Client: The target is the BRCT domain of DNA ligase from Leuconostoc citreum.

Target sequence: DETSFFYGKKIVLTGKLEKGSRTEATKWLQDHGAQVTGSVSAKTDLLIAGEDAGSKLDKANALGVTVWDEQAFIEAQAKEGTDK

Starting minibinder: SPEREASEAAVDRIIDRFLAVAADPSLSAAEADRILEELARTLRGIVERDPSFRPQEENMLRLKREVMRARQ

The two are predicted to dock like this:
């Protein structure tokens, strides 16, 4: 869906999610047009960091990549109105 | 542009190396300082050619200070 905030974004998902499944979060993002990748680079648009995000968070901060925690991601999902 | 893409790749590699050195407990403070300083000089050269990478340089220099403080 080209109207989604996530459309065309390169996103890294890392760490432990408390409220959702990483597998389901990945599929949701892909369904909304995002490219979910395993490594952070200068081309990464967003890191979604759960608990114990580790070295990927360090790299995102060094590169100036936007970082969300799990709650921010959940709130963004709700704003997309995805089940309507 | 090929030149921009090359610079992005170089910056990415510099950051990877920086973080690996910062996290390596087997390096002395002097060894870490020398390597991180060399990485900072390489990044400065990229920023001189393309100032849009200045935020990455600022982030890296801040992190270098934190790393060196922690090792002292």
């Amino acid at each position: 869906d080209e109207t989604s905030f996530f459309y065309g974004k390169k996103i890294v998902l890392t760490g432990k999610l408390e409220k959702g499944s990483r597998t389901e979060a990945t599929k949701w993002l892909q369904d909304h047009g995002a490219q979910v990748t395993g490594s952070v680079s200068a081309k990464t648009d967003l890191l979604i960091a759960g608990e114990d995000a580790g070295s990927k968070l360090d790299k995102a901060n060094a590169l100036g990549v936007t970082v969300w925690d799990e709650q921010a991601f959940i709130e963004a999902q709700a704003k997309e109105g995805t089940d309507k | 542009s090929p030149e921009r893409e090359a610079s992005e790749a170089a910056v990415d590699r510099i950051i990877d190396r920086f973080l690996a050195v910062a996290a390596d407990p087997s390096l002395s403070a002097a060894e870490a300082d020398r390597i991180l300083e060399e990485l900072a000089r390489t990044l400065r050269g990229i920023v001189e050619r393309d100032p849009s990478f200045r935020p990455q340089e600022e982030n890296m220099l801040r992190l270098k200070r934190e790393v060196m403080r922690a090792r002292q």

Consultant: All the structures and binding outcomes here are computed predictions, not measurements.

Client: What does I15Y do in the binder's first helix?

Consultant: Predicted binding is weaker. Ile15 rests against the target's Ala62, while the tyrosine mutant cannot be placed reliably on the target. A large ring may be too much for a position facing the target's helix so closely.

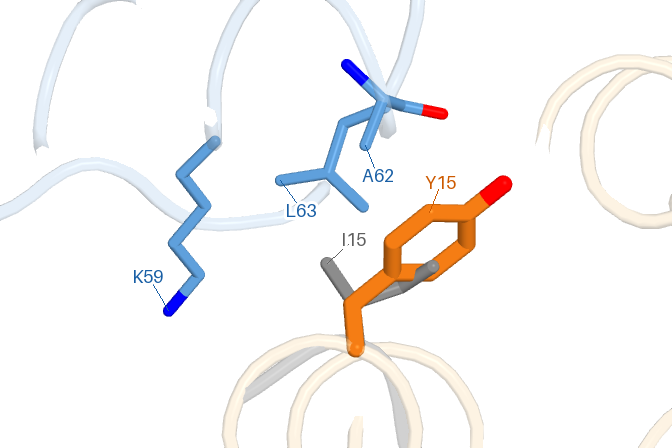
I15Y overlaid on the earlier pose, with the old side chain gray, the new one orange, and target Lys59, Ala62 and Leu63 blue. The close-ups each come from a single predicted structure, whose polar contacts are dashed; the discussion ignores those that don't recur across predictions.

Client: And D12I, in the same helix?

Consultant: It ranks lower than the starting design. Asp12 touches target Ser41 and forms a salt bridge with target Lys59. Isoleucine cannot pair with that positive charge, a likely reason, although the mutant's own contacts are uncertain.

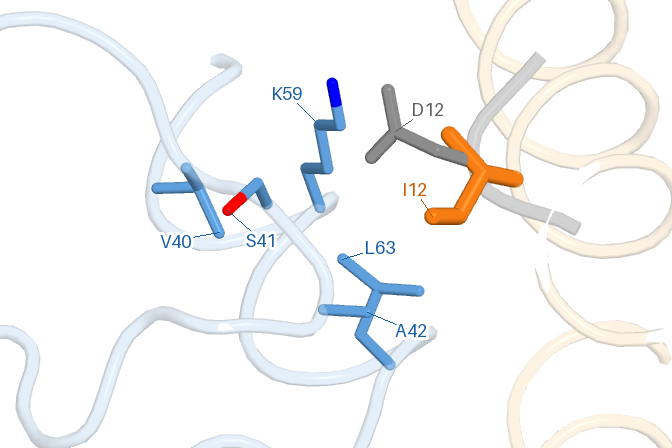
D12I beside target Ser41, Ala42 and Lys59.

Client: What about D12G together with D16F?

Consultant: The modelled interaction gets much weaker. Both first-helix aspartates pair with target Lys59, and neither replacement is charged. Glycine may also loosen the helix. No dependable complex emerges, and the two effects cannot be separated.

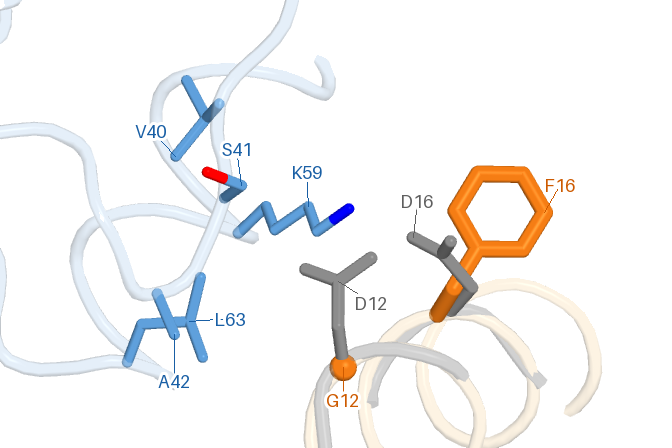
D12G and D16F overlaid on the earlier pose, near target Ser41, Ala42 and Lys59.

Client: How does I15T with L19Y fare?

Consultant: This pair is predicted to be harmful. On the first helix, Ile15 meets target Ala62 and Leu19 lies against target Asp58 and Lys59. Adding hydroxyls and changing shapes could spoil that fit, but the mutant's placement is too uncertain to say.

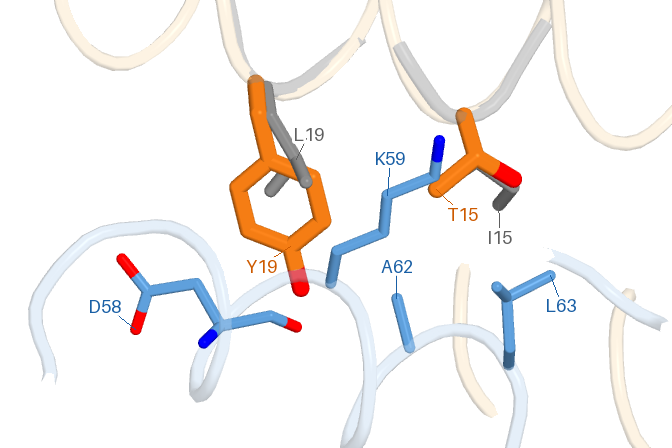
I15T and L19Y overlaid on the earlier pose, with target Asp58, Lys59, Ala62 and Leu63.

Client: And L19W alone?

Consultant: It ranks far lower, with no clear binding arrangement. Tryptophan's double ring is probably too bulky for the spot leucine occupies against target Asp58 and Lys59.

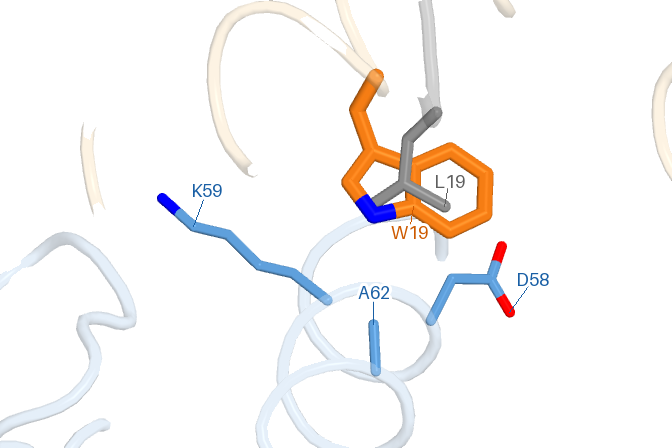
L19W with target Asp58, Lys59 and Ala62.

Client: What happens with E8D and D16E, both in the first helix?

Consultant: Predicted binding weakens. The binder's Glu8 only grazes target Ala42 and Lys43, while its Asp16 pairs with target Lys59. Both mutations preserve charge, so side-chain length may matter, though there is no trustworthy structure to show how.

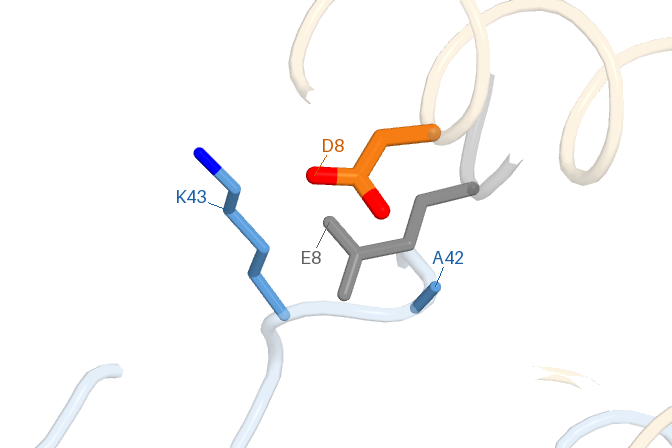
E8D beside target Ala42 and Lys43.

Client: What does E8Y do?

Consultant: The modelled interaction gets stronger, making this the best design so far. Tyrosine lies against Ala42 and Lys43 in the target's loop, which glutamate hardly reached. Its ring plausibly suits the alanine methyl and the lysine's hydrocarbon stem. Binder neighbours gain contacts too: Glu5 forms a salt bridge with Lys43, Val11 touches Ala42, and Asp12 hydrogen-bonds to the Ala42 backbone.

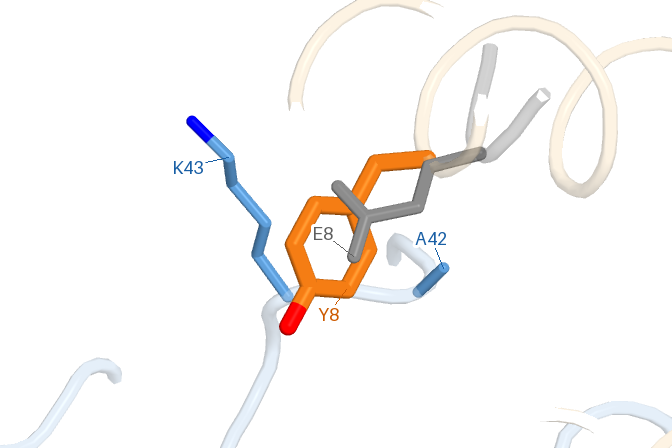
E8Y beside target Ala42 and Lys43.

Client: From that design, what about E5L with Y8S?

Consultant: The mutant ranks far lower and has no reliable placement. Leucine cannot keep Glu5's salt bridge to target Lys43, and serine is too small to cover the loop as Tyr8 does. Either loss could be responsible.

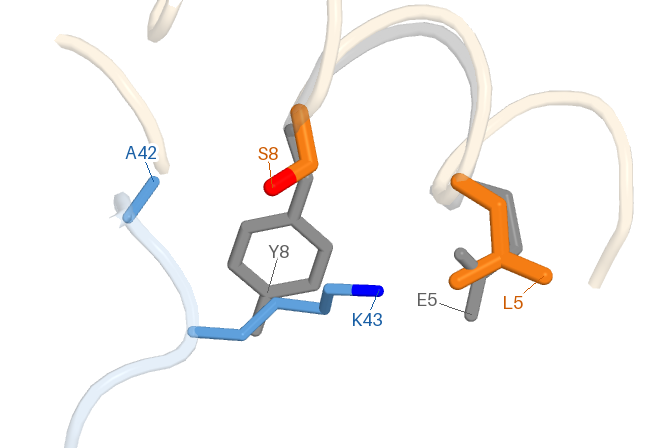
E5L and Y8S near target Ala42 and Lys43.

Client: And I15E with L63F, the latter in the binder's third helix?

Consultant: They are predicted to be very harmful. Binder Ile15 touches target Ala62 and Leu63, and the binder's own Leu63 also meets Ala62. A charge on this nonpolar patch is a plausible culprit, but the new geometry is unresolved and phenylalanine may contribute.

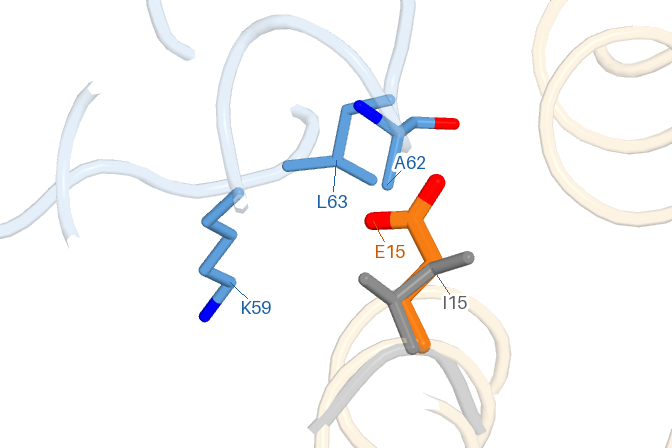
I15E overlaid on the earlier pose, with target Lys59, Ala62 and Leu63.

Client: How does D16Q compare?

Consultant: Predicted binding is weaker. Glutamine still touches target Lys59, but the neutral amide loses aspartate's salt bridge. This suggests that position 16 contributes through its charge as well as through contact.

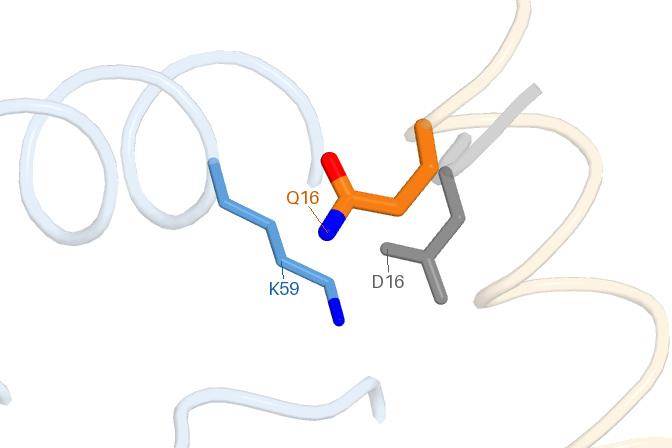
D16Q beside target Lys59.

Client: What about D12E?

Consultant: It ranks far lower. Glutamate keeps the contact with target Ser41 and the salt bridge to Lys59, but no longer touches Ala42 or hydrogen-bonds to its backbone. Binder Val11 also leaves Ala42, while binder Asn59 gains contact with target Ala62. The shorter aspartate seems to fit the target's loop and helix at once.

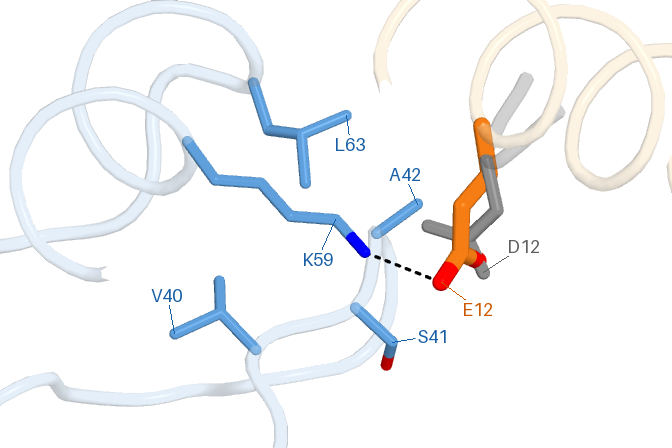
D12E with target Ser41, Ala42 and Lys59.

Client: And D12A combined with N59S?

Consultant: The modelled interaction becomes much weaker, without a dependable pose. Alanine can make neither Asp12's salt bridge nor its side-chain hydrogen bond. Asn59, on the binder's third helix, only brushes target Asn61 through Gly64, so I suspect position 12, though this pair doesn't isolate it.

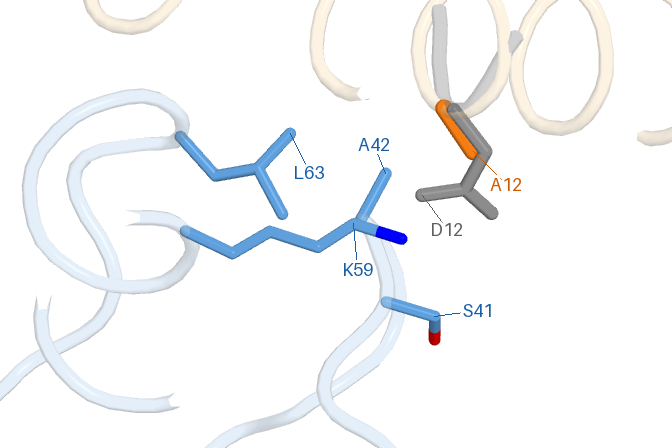
D12A overlaid on the earlier pose, near target Ser41, Ala42 and Lys59.

Client: What comes of E5D with L19F?

Consultant: The pair is predicted to be harmless, ranking about the same, and isn't carried forward. Asp5 keeps the salt bridge to target Lys43. Phe19 touches target Asp58, Lys59 and Ala62, where leucine in this design reaches only Lys59. Binder Asn59 gains Ala62, but binder Val11 loses target Ala42, so the changes may cancel.

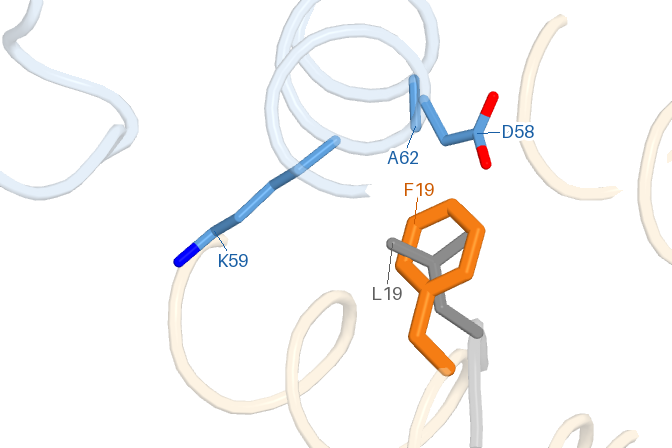
L19F with target Asp58, Lys59 and Ala62.

Client: How about V11T with D16E?

Consultant: This mutant ranks lower. Thr11 gives up valine's contact with target Ala42 and only skims target Leu63. Glu16 still pairs with target Lys59, but binder Asp12 loses its bridge to that lysine. The longer acid may disturb the sharing of Lys59, which would fit the earlier D16E mutant too, though neither tests it alone.

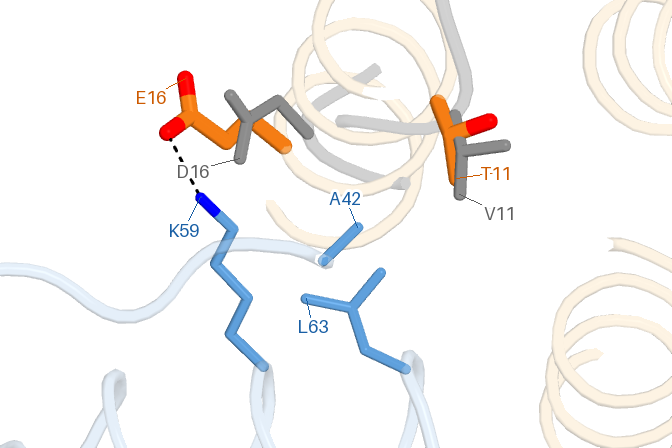
V11T and D16E near target Ala42, Lys59 and Leu63.

Client: And V11F?

Consultant: Predicted binding is far weaker. Val11 sits on the first helix against target Ala42, and a phenyl ring may not fit there. The mutant's position on the target is too uncertain to confirm a clash.

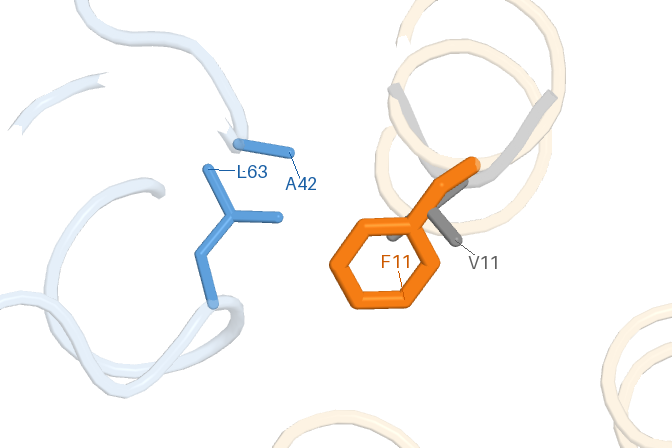
V11F with target Ala42 and Leu63.

Client: What do I15A and M60L do together?

Consultant: They rank higher, and both join Tyr8 in the best design so far. Ala15 keeps isoleucine's contact with target Leu63 but gives up target Ala62. On the third helix, Leu60 settles against that alanine, which methionine scarcely reached, and binder Asn59 gains target Gly64. A smaller residue at 15 may let the third helix fit more closely, but neither mutation can be credited alone.

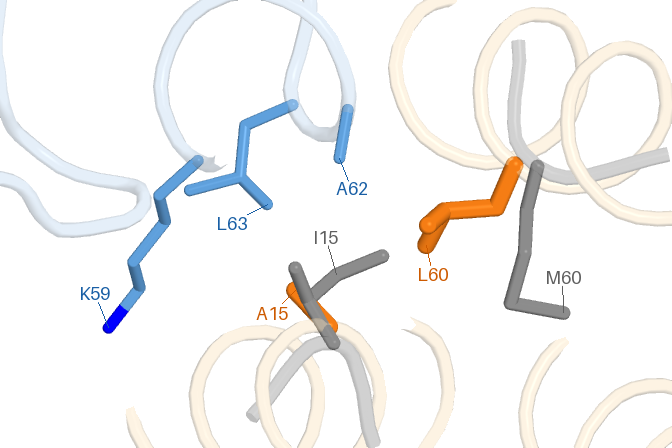
I15A and M60L with target Lys59, Ala62 and Leu63.

Client: On that background, what about L19F with N59E?

Consultant: The modelled interaction gets much weaker, and no reliable arrangement appears. Beforehand, Leu19 touches target Asp58, Lys59 and Ala62, and binder Asn59 touches target Gly64. Since L19F was tolerated in an earlier pair, a charge near the backbone carbonyls ending the target's helix is suspect. Phenylalanine might also fit differently in this background.

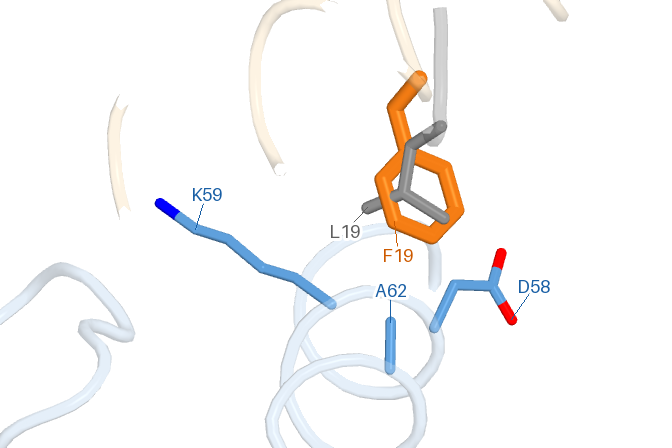
L19F beside target Asp58, Lys59 and Ala62.

Client: How does Y8W do?

Consultant: It is predicted to be very harmful. Tryptophan keeps target Ala42 but loses Lys43. Binder Val11 and Leu19 lose target Ala42 and Ala62 respectively, binder Asn59 shifts from target Gly64 to Ala62, and binder Gln56 gains contact and a backbone hydrogen bond with target Leu63. The larger ring appears to shift the whole interface unfavorably.

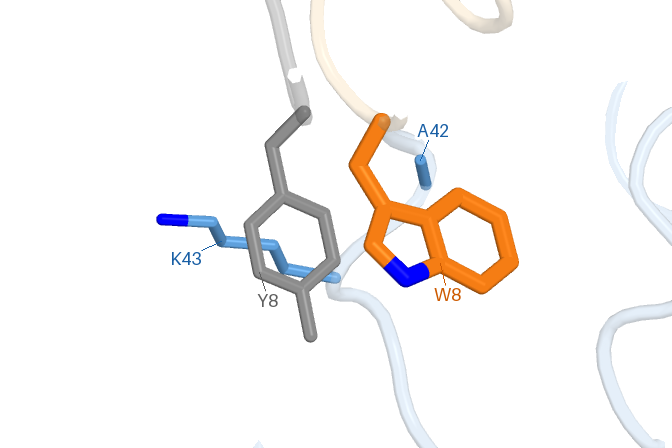
Y8W beside target Ala42 and Lys43.

Client: And F18M with L63Y?

Consultant: Predicted binding is stronger, so both are kept. Position 18, in the first helix, has no consistent target contact before or after, and Tyr63 meets target Ala62 as leucine did. The gains lie elsewhere: binder Asn59 and Leu60 now touch target Leu63, and Asn59 hydrogen-bonds to its backbone, while binder Leu19 loses Ala62. The binder's helices may have resettled, through either mutation or both.

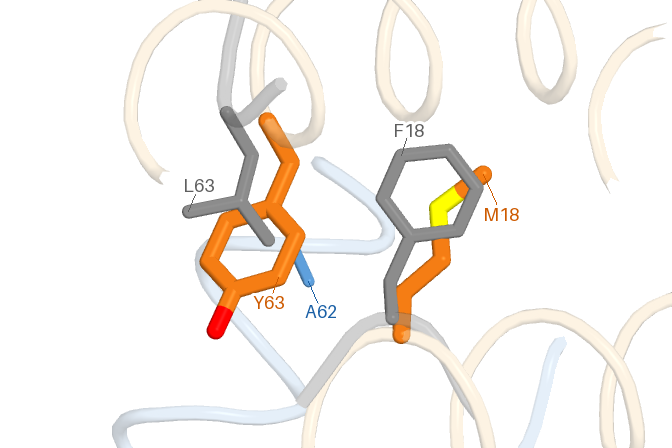
F18M and L63Y with target Ala62.

Client: Which design is best overall?

Consultant: The one carrying E8Y, I15A, F18M, M60L and L63Y. It ranks far higher than the start, and its interface is predicted with confidence.

Final sequence: SPEREASYAAVDRIADRMLAVAADPSLSAAEADRILEELARTLRGIVERDPSFRPQEENLLRYKREVMRARQ

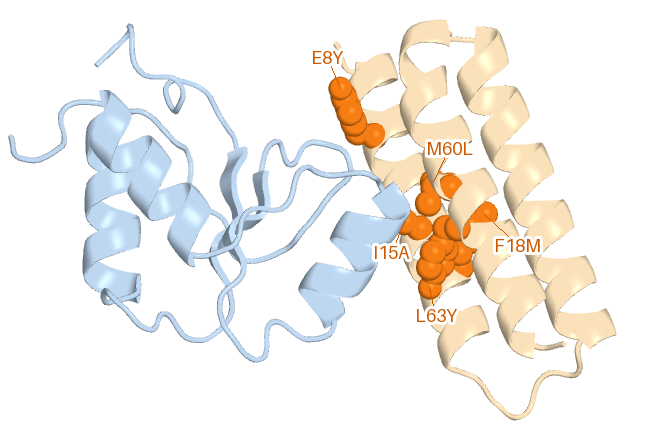
The final complex, with the target pale blue, the binder pale orange, and side chains that differ from the start as orange spheres.

Client: So what does this target want from a binder?

Consultant: The predictions favor first-helix acids facing the target's lysines: Asp12 and Asp16 sharing Lys59, and glutamate or apparently aspartate at position 5 for Lys43. Asp12 also bonds to the target's Ala42 backbone, and even glutamate substitutes poorly. Against that loop, they favor tyrosine at 8 and a compact valine at 11.

Along the target's helix, they favor modest nonpolar side chains: Leu19 against Asp58 and Lys59, and Ala15 paired with Leu60 over Ala62 and Leu63. Binder Tyr63, favored together with Met18, also covers Ala62. The third helix adds hydrogen bonds to the target's backbone, from Asn59 to Leu63 and from Arg62, which was never varied, to Asn61 and Ala62.

They disfavor neutralizing or lengthening the acids at 12 and 16, tryptophan at 8 or 19, and aromatic rings at 11 or 15. Glutamate at 15 or 59 also looks unfavorable, though, like glutamate at 16, it appears only in double mutants.